Interviewer: The target is the putative Se/S carrier protein-like domain-containing protein from Bacillota: MLSCVITFPSVYHAFRAKKILRENGILAELIPVPRELSASCEGLAAQVAEHEVDRAVEVLGAKGIAMLQKGVKLIQAY

The starting antibody Fv, numbered sequentially along each chain, is: VH: DVKLQESGGGLVQPGGSLKLSCAASGFTFSKYEMSWVRQTPEKRLEWVAYIAADGGETYYPDTVKGRFTISRDNAKNTLYLQMNSLKEDTAMYYCARFDFISYSSNSKDVWGAGTTVTVSS VL: DIQMTQSPSSLSASLGGKVTITCKASQDLYKVVAWYQHKPGKGPRLLIHYASRLQPGIPSRFSGSGSGRDYSFSISNLEPEDIATYYCLQFGESATFGGGTKLEIK

A model of the two together, with the target as the first chain:
């Protein structure tokens, strides 16, 4: 299941990232940034499968998408 | 006080060019992504350009891509919109800081009062 | 592109009353929806962000709710200053505003 997250500097980056990952065959869901990763309790992270997270980061990087945290494993997968 | 003030609007012929400016004050301009938004004569609001805080990324809708260029000078706290090949672009143009894009829950959006661009033959 | 369908396009209500405006998106917006008030001669004013979070300084008679593709915005205890056009906004691949709702108070 989806168990790793990628975080972004803005909402715009998160939405664009989901589109790019889908176009590259990588399943991603946008979730609220987990509290341990964001002081503001707002924002979106892309949740991806652990086995795809390295590829997801590579694809987003090649497209110039800024990322903050590049594949943090969730303690509780939802 | 946090303020945005647009200037540079006016009457222009189809195919012409115009450059808008937006002066920012009261906040650290270089920390914020910026946008231009226009209100058409039909009273629709349309986003027309986005620029990242450091100027490294820009994005445009297809309706203006290739004709409009957003830029910023962080040393002068100024945002710009170069508009070329003008056609159905008559609108009130607003400079905007969208705080929810930056994930700030307690910050305010900032908008100017707008500057009018009229494309008339 | 994400489509935003805002309803109604106009409405009229009495002082002290309540109105509700809706926006429906073509895809899940994950609550990243803002509501704006726009009066002639001024820039748009952000009222609500993240579907339901009231901006500082905005009266509590304004409210928002929703999730997924369906979002709503309400004004209770209508006052004369509420005469304006209201817009929802989503921010996906590109920002998209709803078509607007012109509010009149009779």
């Amino acid at each position: 299941m989806l168990s790793c997250v990628i975080t972004f500097p803005s909402v715009y980056h998160a939405f664009r990232a989901k589109k790019i990952l889908r176009e590259n065959g990588i399943l991603a869901e946008l979730i609220p940034v987990p509290r341990e990763l964001s002081a503001s309790c707002e924002g979106l992270a892309a949740q991806v499968a652990e086995h795809e997270v390295d590829r997801a980061v590579e694809v987003l990087g090649a497209k110039g998408i800024a990322m903050l945290q590049k594949g943090v494993k969730l303690i509780q997968a939802y | 006080d946090v303020k945005l003030q647009e200037s540079g609007g006016g009457l222009v012929q189809p195919g012409g060019s115009l450059k808008l400016s937006c002066a920012a004050s009261g906040f650290t301009f270089s920390k914020y992504e910026m946008s231009w938004v226009r209100q058409t004569p039909e009273k629709r609001l349309e986003w027309v350009a986005y620029i990242a805080a450091d100027g490294g990324e820009t994005y445009y809708p297809d309706t203006v891509k290739g004709r409009f260029t957003i830029s910023r000078d962080n040393a002068k706290n100024t945002l710009y919109l170069q508009m070329n090949s003008l056609k159905e672009d008559t609108a009130m143009y607003y400079c905007a800081r969208f705080d929810f894009i930056s994930y700030s829950s307690n910050s305010k959006d900032v908008w100017g009062a707008g500057t009018t661009v009229t494309v008339s033959s | 592109d994400i489509q935003m369908t805002q309803s109604p396009s106009s409405l009229s209500a009495s002082l002290g009353g309540k109105v509700t405006i809706t926006c429906k998106a073509s895809q899940d917006l994950y609550k990243v929806v803002a509501w704006y008030q726009h009066k002639p001669g001024k820039g748009p004013r952000l009222l609500i962000h993240y579907a339901s979070r009231l901006q500082p300084g905005i009266p509590s008679r304004f409210s928002g709710s929703g999730s997924g593709r369906d979002y709503s915005f309400s004004i209770s205890n209508l006052e004369p200053e509420d005469i304006a056009t209201y817009y929802c906004l989503q921010f996906g691949e590109s920002a998209t505003f709803g078509g607007g709702t012109k509010l009149e108070i009779k």

Designer: All structures and binding effects here come from computation rather than measurement.

Interviewer: The first trial is VH Y103I/VL L29M. VH Tyr103 lies against target Ser10, Val11, Glu42 and Gly43, hydrogen-bonding to the backbone of the first two, while VL Leu29 grazes target Phe15. Is the target held more firmly?

Designer: Yes, in the prediction, so both swaps stay. VH Ile103 only brushes target Pro9, Ser10 and Glu42, but VL Met29 settles against target Phe15, and VL Tyr50 against target Val11. That nonpolar contact may outweigh the lost bonds.

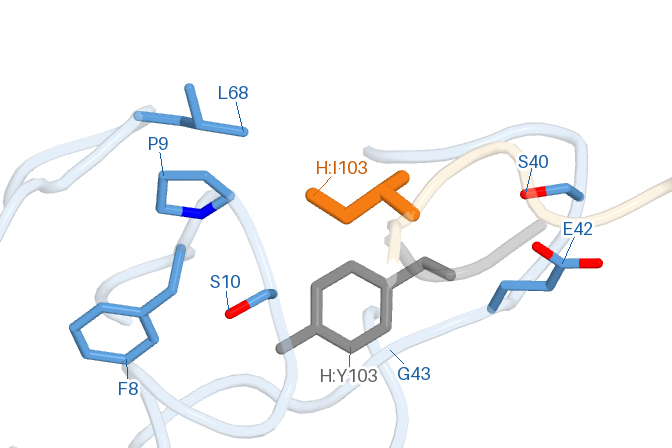
VH Y103I, old side chain gray and new orange, with target residues including Pro9, Ser10 and Glu42 in blue. Only one of the repeated predictions is pictured each time, with dashes for its possible hydrogen bonds; the text goes by what most predictions agree on, which may be fewer bonds.

Interviewer: VL Val32 rests on target Val11 and Phe15. What would you expect from V32S?

Designer: Weaker binding, likely, so valine stays. No reliable pose emerges, but a small polar serine probably suits those greasy neighbours poorly.

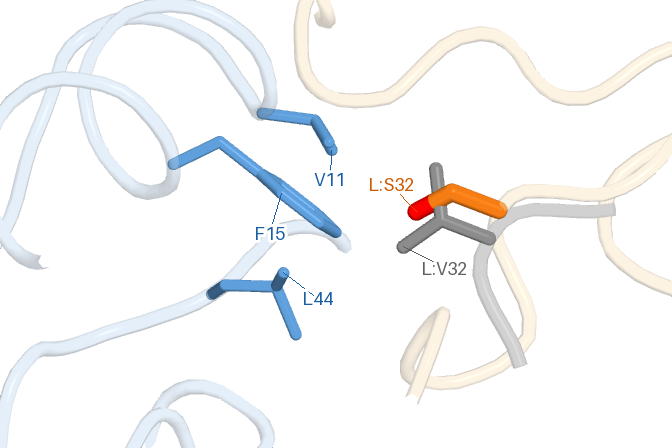
VL V32S with target Val11, Phe15 and Leu44.

Interviewer: VH Ile101 leans on target Tyr12. Does I101M gain affinity?

Designer: Yes, predicted affinity improves, and the swap is kept. Methionine lies on target Pro9 and Ser10 instead. VH Ile103 gains contact with target Pro32 and a backbone hydrogen bond to Glu42, and VL Tyr30 bonds to target Lys18, though VL Tyr50 leaves target Val11. The flexible side chain may let the loop seat better.

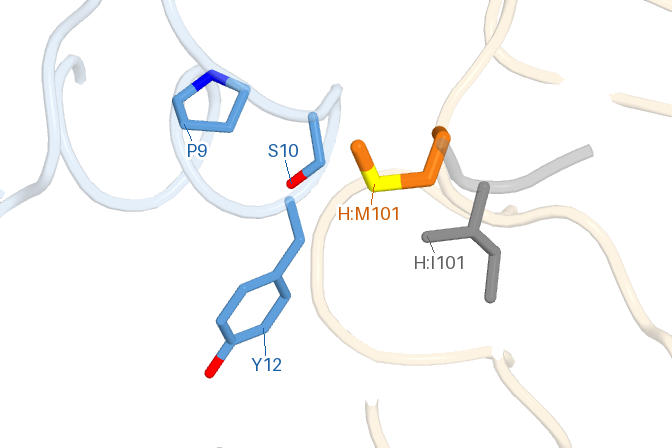
VH I101M with target Pro9, Ser10 and Tyr12.

Interviewer: VL Ser94 grazes target Tyr12. Does S94E bind more firmly than the best design so far?

Designer: No, less firmly, as modelled. Glutamate finds no steady partner, and VH Ile103 slips off target Pro32. The added charge seems to earn nothing here.

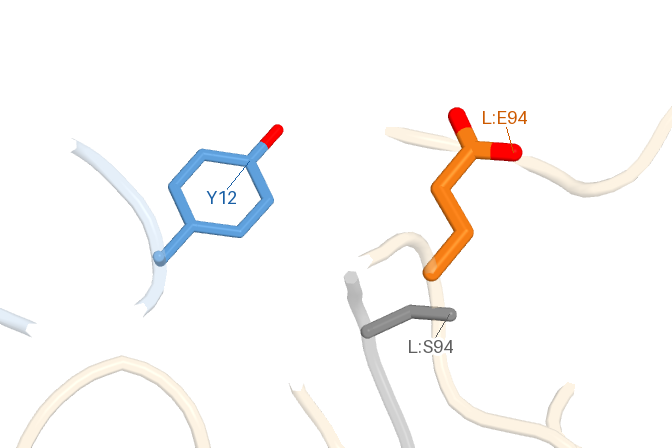
VL S94E with target Tyr12.

Interviewer: VH Ser102 hydrogen-bonds to the backbone of target Glu42. What should S102Y do?

Designer: Expect much weaker binding. Tyrosine loses that bond and merely skims target Pro9. VH Met101 leaves target Ser10, and VH Ile103 loses target Pro32 and its Glu42 bond, suggesting that the ring unsettles this version of the loop.

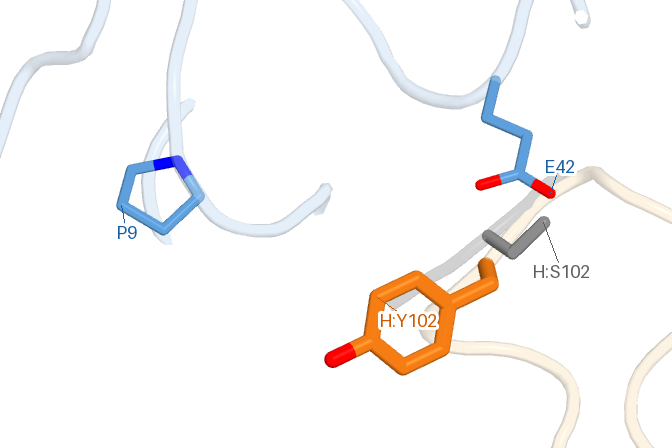
VH S102Y with target Pro9 and Glu42.

Interviewer: VH S102Y/VL F91W replaces that same serine and a phenylalanine resting on target Val11. Does affinity rise?

Designer: No, computed affinity falls sharply. There is no dependable pose to interpret, and since the tyrosine alone does similar harm, tryptophan cannot be singled out.

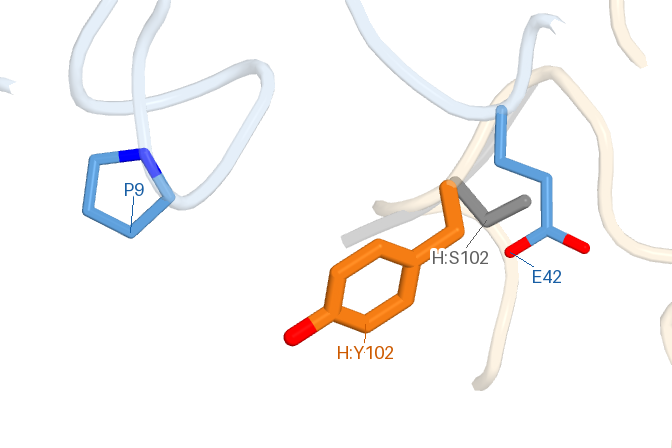
VH S102Y, laid onto the earlier design's pose, with target Pro9 and Glu42.

Interviewer: VL Glu93 sits against target Phe15. I'm curious whether E93L tightens the hold.

Designer: No, the predicted hold is looser. Leucine touches both target Phe15 and Arg16, so the contacts don't explain the loss.

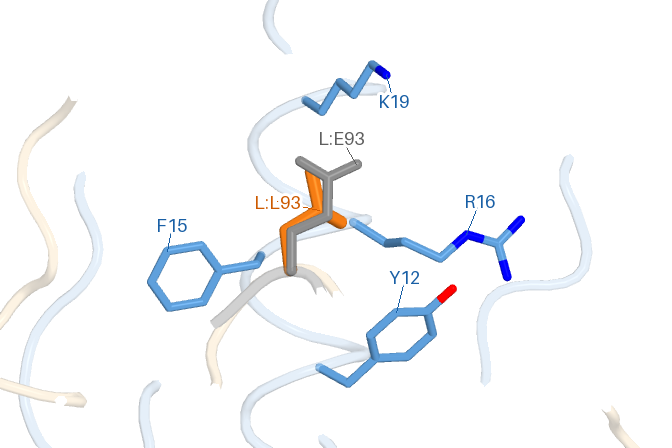
VL E93L with target Tyr12, Phe15, Arg16 and Lys19.

Interviewer: Next is VH Y59K/F100L with VL Y30M. VH Tyr59 rests on target Tyr12, and VH Phe100 skims target Ser10 through Tyr12. VL Tyr30 lies against target Phe15, Lys18 and Leu30, hydrogen-bonding to Lys18 and Glu29. What do you expect?

Designer: Far weaker binding, probably, and the pose is uncertain. Removing two well-placed tyrosines could cost both ring contacts and hydrogen bonds, but the three effects cannot be separated.

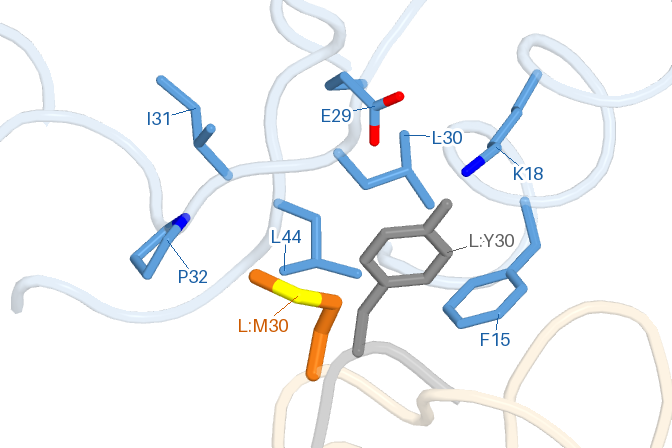
VL Y30M with target residues including Phe15, Lys18, Glu29 and Leu30.

Interviewer: VH Ser104 brushes target Glu42, and VL Gln27 brushes target Phe15. Is VH S104A/VL Q27N an affinity gain?

Designer: No, it reduces predicted affinity. Alanine still grazes target Glu42, while asparagine has no stable contact. Such faint changes offer no clear cause.

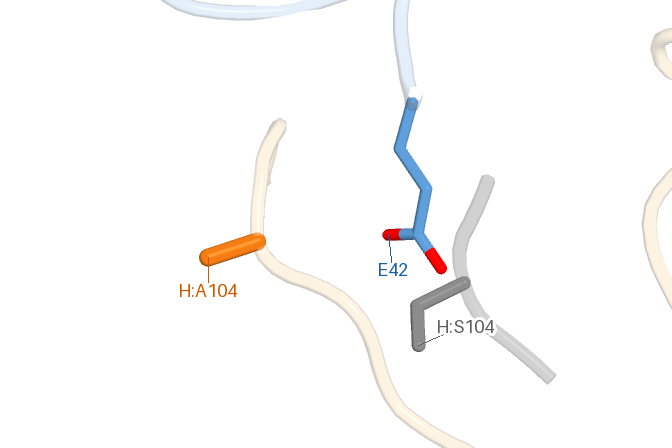
VH S104A with target Glu42, the old binder laid onto the new pose.

Interviewer: In VL D28L/V32A/Y50R/S94A, the valine presses on target Phe15, while the aspartate, tyrosine and serine lightly touch target Phe15, Pro32 and Tyr12, respectively. Is binding firmer after the swaps?

Designer: No, it is predicted to be far less firm, with no trustworthy pose. Shrinking VL Val32 may contribute, as the serine trial there suggests.

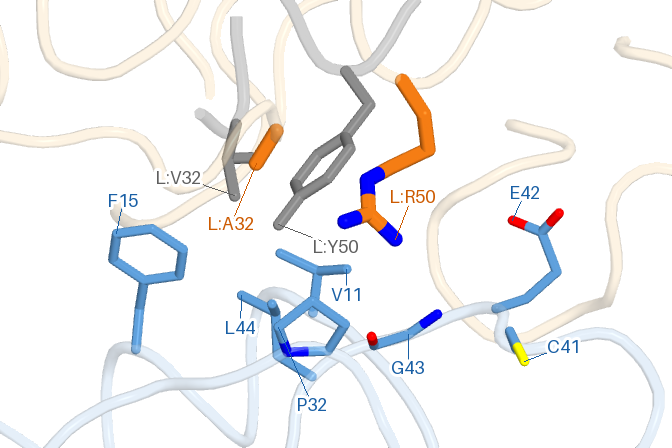
VL V32A/Y50R with target residues including Val11, Phe15, Pro32 and Glu42.

Interviewer: What about VH E57H with VL Q27Y/V32M/G92F? VH Glu57 grazes target His13. VL Gln27 skims target Phe15, VL Val32 rests on it, and VL Gly92 just reaches target Val11, Tyr12 and Phe15.

Designer: Expect much weaker binding. The placement is unresolved, but three larger VL side chains could crowd the patch around target Phe15.

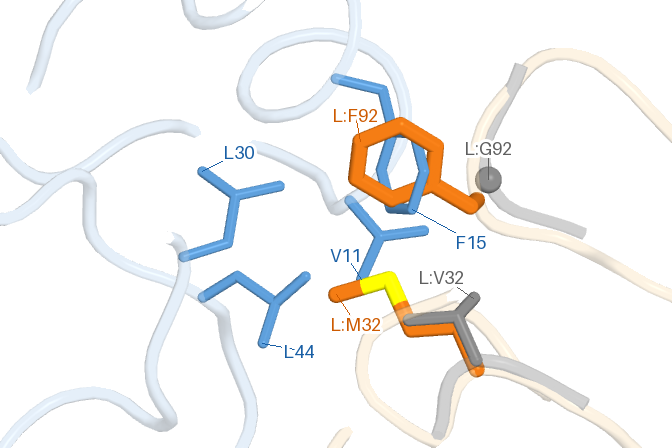
VL V32M/G92F, laid onto the earlier design's pose, with target Val11, Phe15, Leu30 and Leu44.

Interviewer: VH S102Y with VL E93L/S94E replaces, in order, the residues bonding to target Glu42, leaning on Phe15 and grazing Tyr12. Does affinity improve?

Designer: No, modelled affinity drops steeply. Leucine meets target Tyr12 and Arg16, but tyrosine only brushes Pro9 and Ser10, and glutamate Tyr12. VH Ile103 loses target Pro32, and VL Tyr30 its bond to target Lys18, which may outweigh the new contacts.

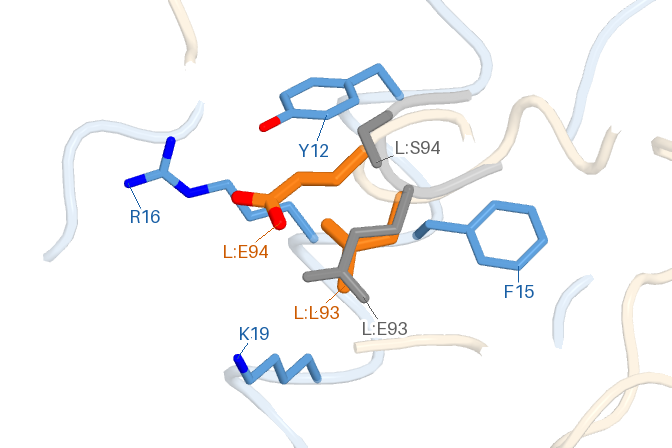
VL E93L/S94E with target Tyr12, Phe15, Arg16 and Lys19.

Interviewer: Now take VH F100R with VL F91W/S94E. VH Phe100 skims target Ser10 through Tyr12, VL Phe91 rests on target Val11, and VL Ser94 grazes target Tyr12. Is the hold firmer?

Designer: Yes, by prediction, and this becomes the best design so far. Arginine lies against target Tyr12 and forms a backbone-to-backbone hydrogen bond with Val11. Tryptophan keeps the Val11 contact, and glutamate only skims Tyr12. A closer fit around those two target residues is plausible, though no single swap can take the credit.

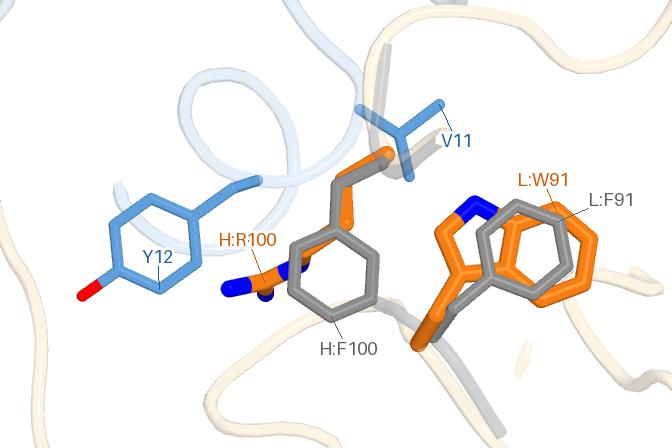
VH F100R/VL F91W with target Val11 and Tyr12.

Interviewer: VL Met29 and VL Glu93 both press on target Phe15. What would M29W/E93S do?

Designer: Expect far weaker binding, without a convincing pose. Enlarging one side chain and shortening the other may spoil the fit around that ring.

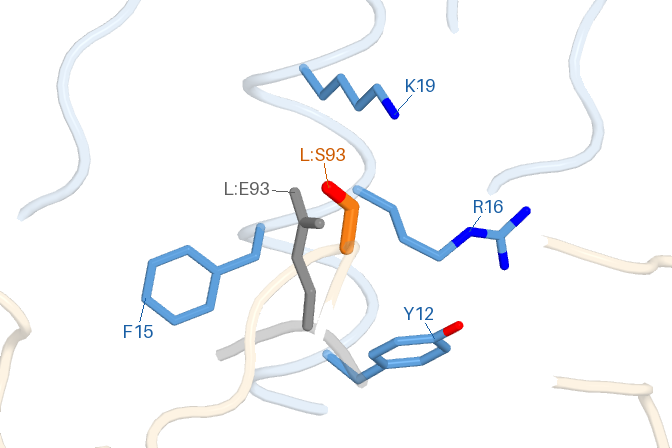
VL E93S with target Tyr12, Phe15, Arg16 and Lys19.

Interviewer: VL M29L returns the methionine on target Phe15 to the starting leucine. Is that an affinity gain?

Designer: No, computed affinity declines. Leucine hardly reaches the ring, so methionine's longer, unbranched chain probably fits better. This isolates one swap from the first trial and supports keeping it.

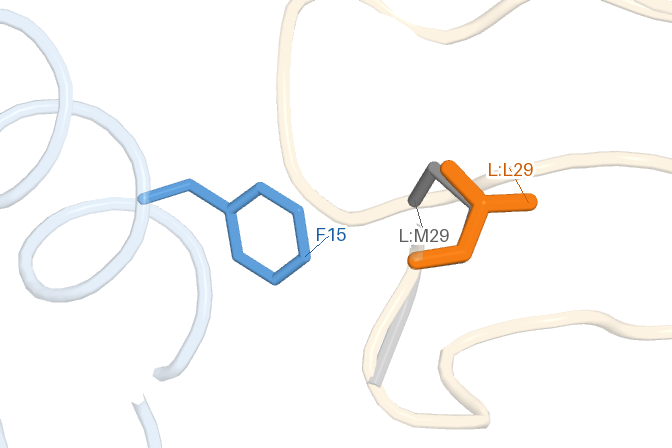
VL M29L with target Phe15.

Interviewer: Consider VH I103M with VL G92I/E94D. VH Ile103 nestles against target Pro32, Glu42, Gly43 and Leu44, with a backbone bond to Glu42. VL Gly92 skims target Val11, Tyr12 and Phe15, and VL Glu94 skims target Tyr12. Is the target bound more firmly?

Designer: No, much less firmly in the prediction, and no pose is dependable. The branched isoleucine may be hard to replace, or the glycine's site may lack room for a side chain.

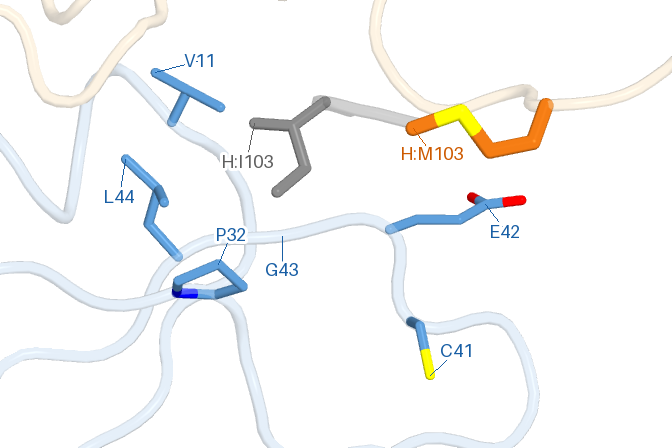
VH I103M, laid onto the earlier design's pose, with target residues including Pro32, Glu42 and Leu44.

Interviewer: What do you expect from VH E57Q/Y59L/S102Y with VL E93L? In order, the old residues graze target His13, rest on Tyr12, touch and hydrogen-bond to Glu42, and lean on Phe15.

Designer: Stronger binding, probably, so all four stay. VL Leu93 spans target Tyr12, Phe15 and Arg16, VH Leu59 keeps target Tyr12, VH Tyr102 lies against target Glu42, and VH Gln57 has no steady partner. VH Arg100 leaves target Tyr12, and its backbone bond to target Val11 passes to VH Met101. VH S102Y and VL E93L each hurt alone in an earlier design, so their changed surroundings may be what accommodates them.

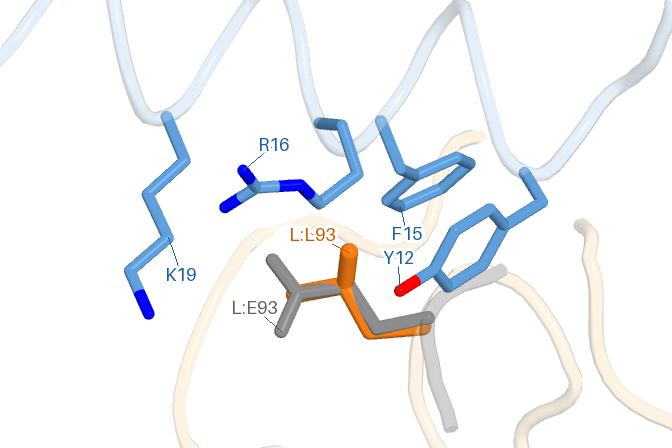
VL E93L with target Tyr12, Phe15, Arg16 and Lys19.

Interviewer: Which design is best overall?

Designer: This last one, with a confidently modelled interface and far better predicted binding than the start: VH: DVKLQESGGGLVQPGGSLKLSCAASGFTFSKYEMSWVRQTPEKRLEWVAYIAADGGQTLYPDTVKGRFTISRDNAKNTLYLQMNSLKEDTAMYYCARFDRMYISSNSKDVWGAGTTVTVSS VL: DIQMTQSPSSLSASLGGKVTITCKASQDMYKVVAWYQHKPGKGPRLLIHYASRLQPGIPSRFSGSGSGRDYSFSISNLEPEDIATYYCLQWGLEATFGGGTKLEIK

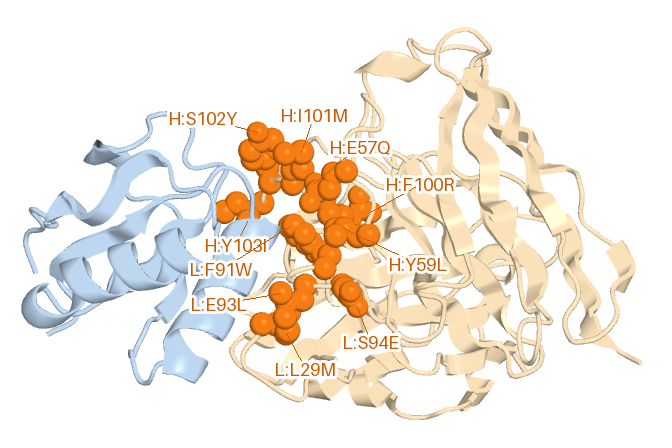
The final complex, target pale blue and binder pale orange, with side chains that differ from the start as orange spheres.

Interviewer: So what does this target want from a binder?

Designer: The predictions favor well-fitted nonpolar side chains around target Val11, Tyr12 and Phe15: a flexible VL Met29, a compact VL Val32, an aromatic ring at VL 91 and, in the final combination, VL Leu93 and VH Leu59. VL Tyr30 adds both a ring and hydrogen bonds to target Lys18 and Glu29. In the third VH loop, they favor Met101 and Ile103, whose backbones bond to target Val11 and Glu42, with the isoleucine covering target Pro32 and Leu44.

They argue against a small polar residue at VL 32 or leucine at VL 29 and, less certainly because those swaps come in groups, against replacing VL Tyr30 or adding bulk at VL Gly92. VH Tyr102, VL Leu93 and VL Glu94 are favored only within particular combinations, so judge them together with their neighbours.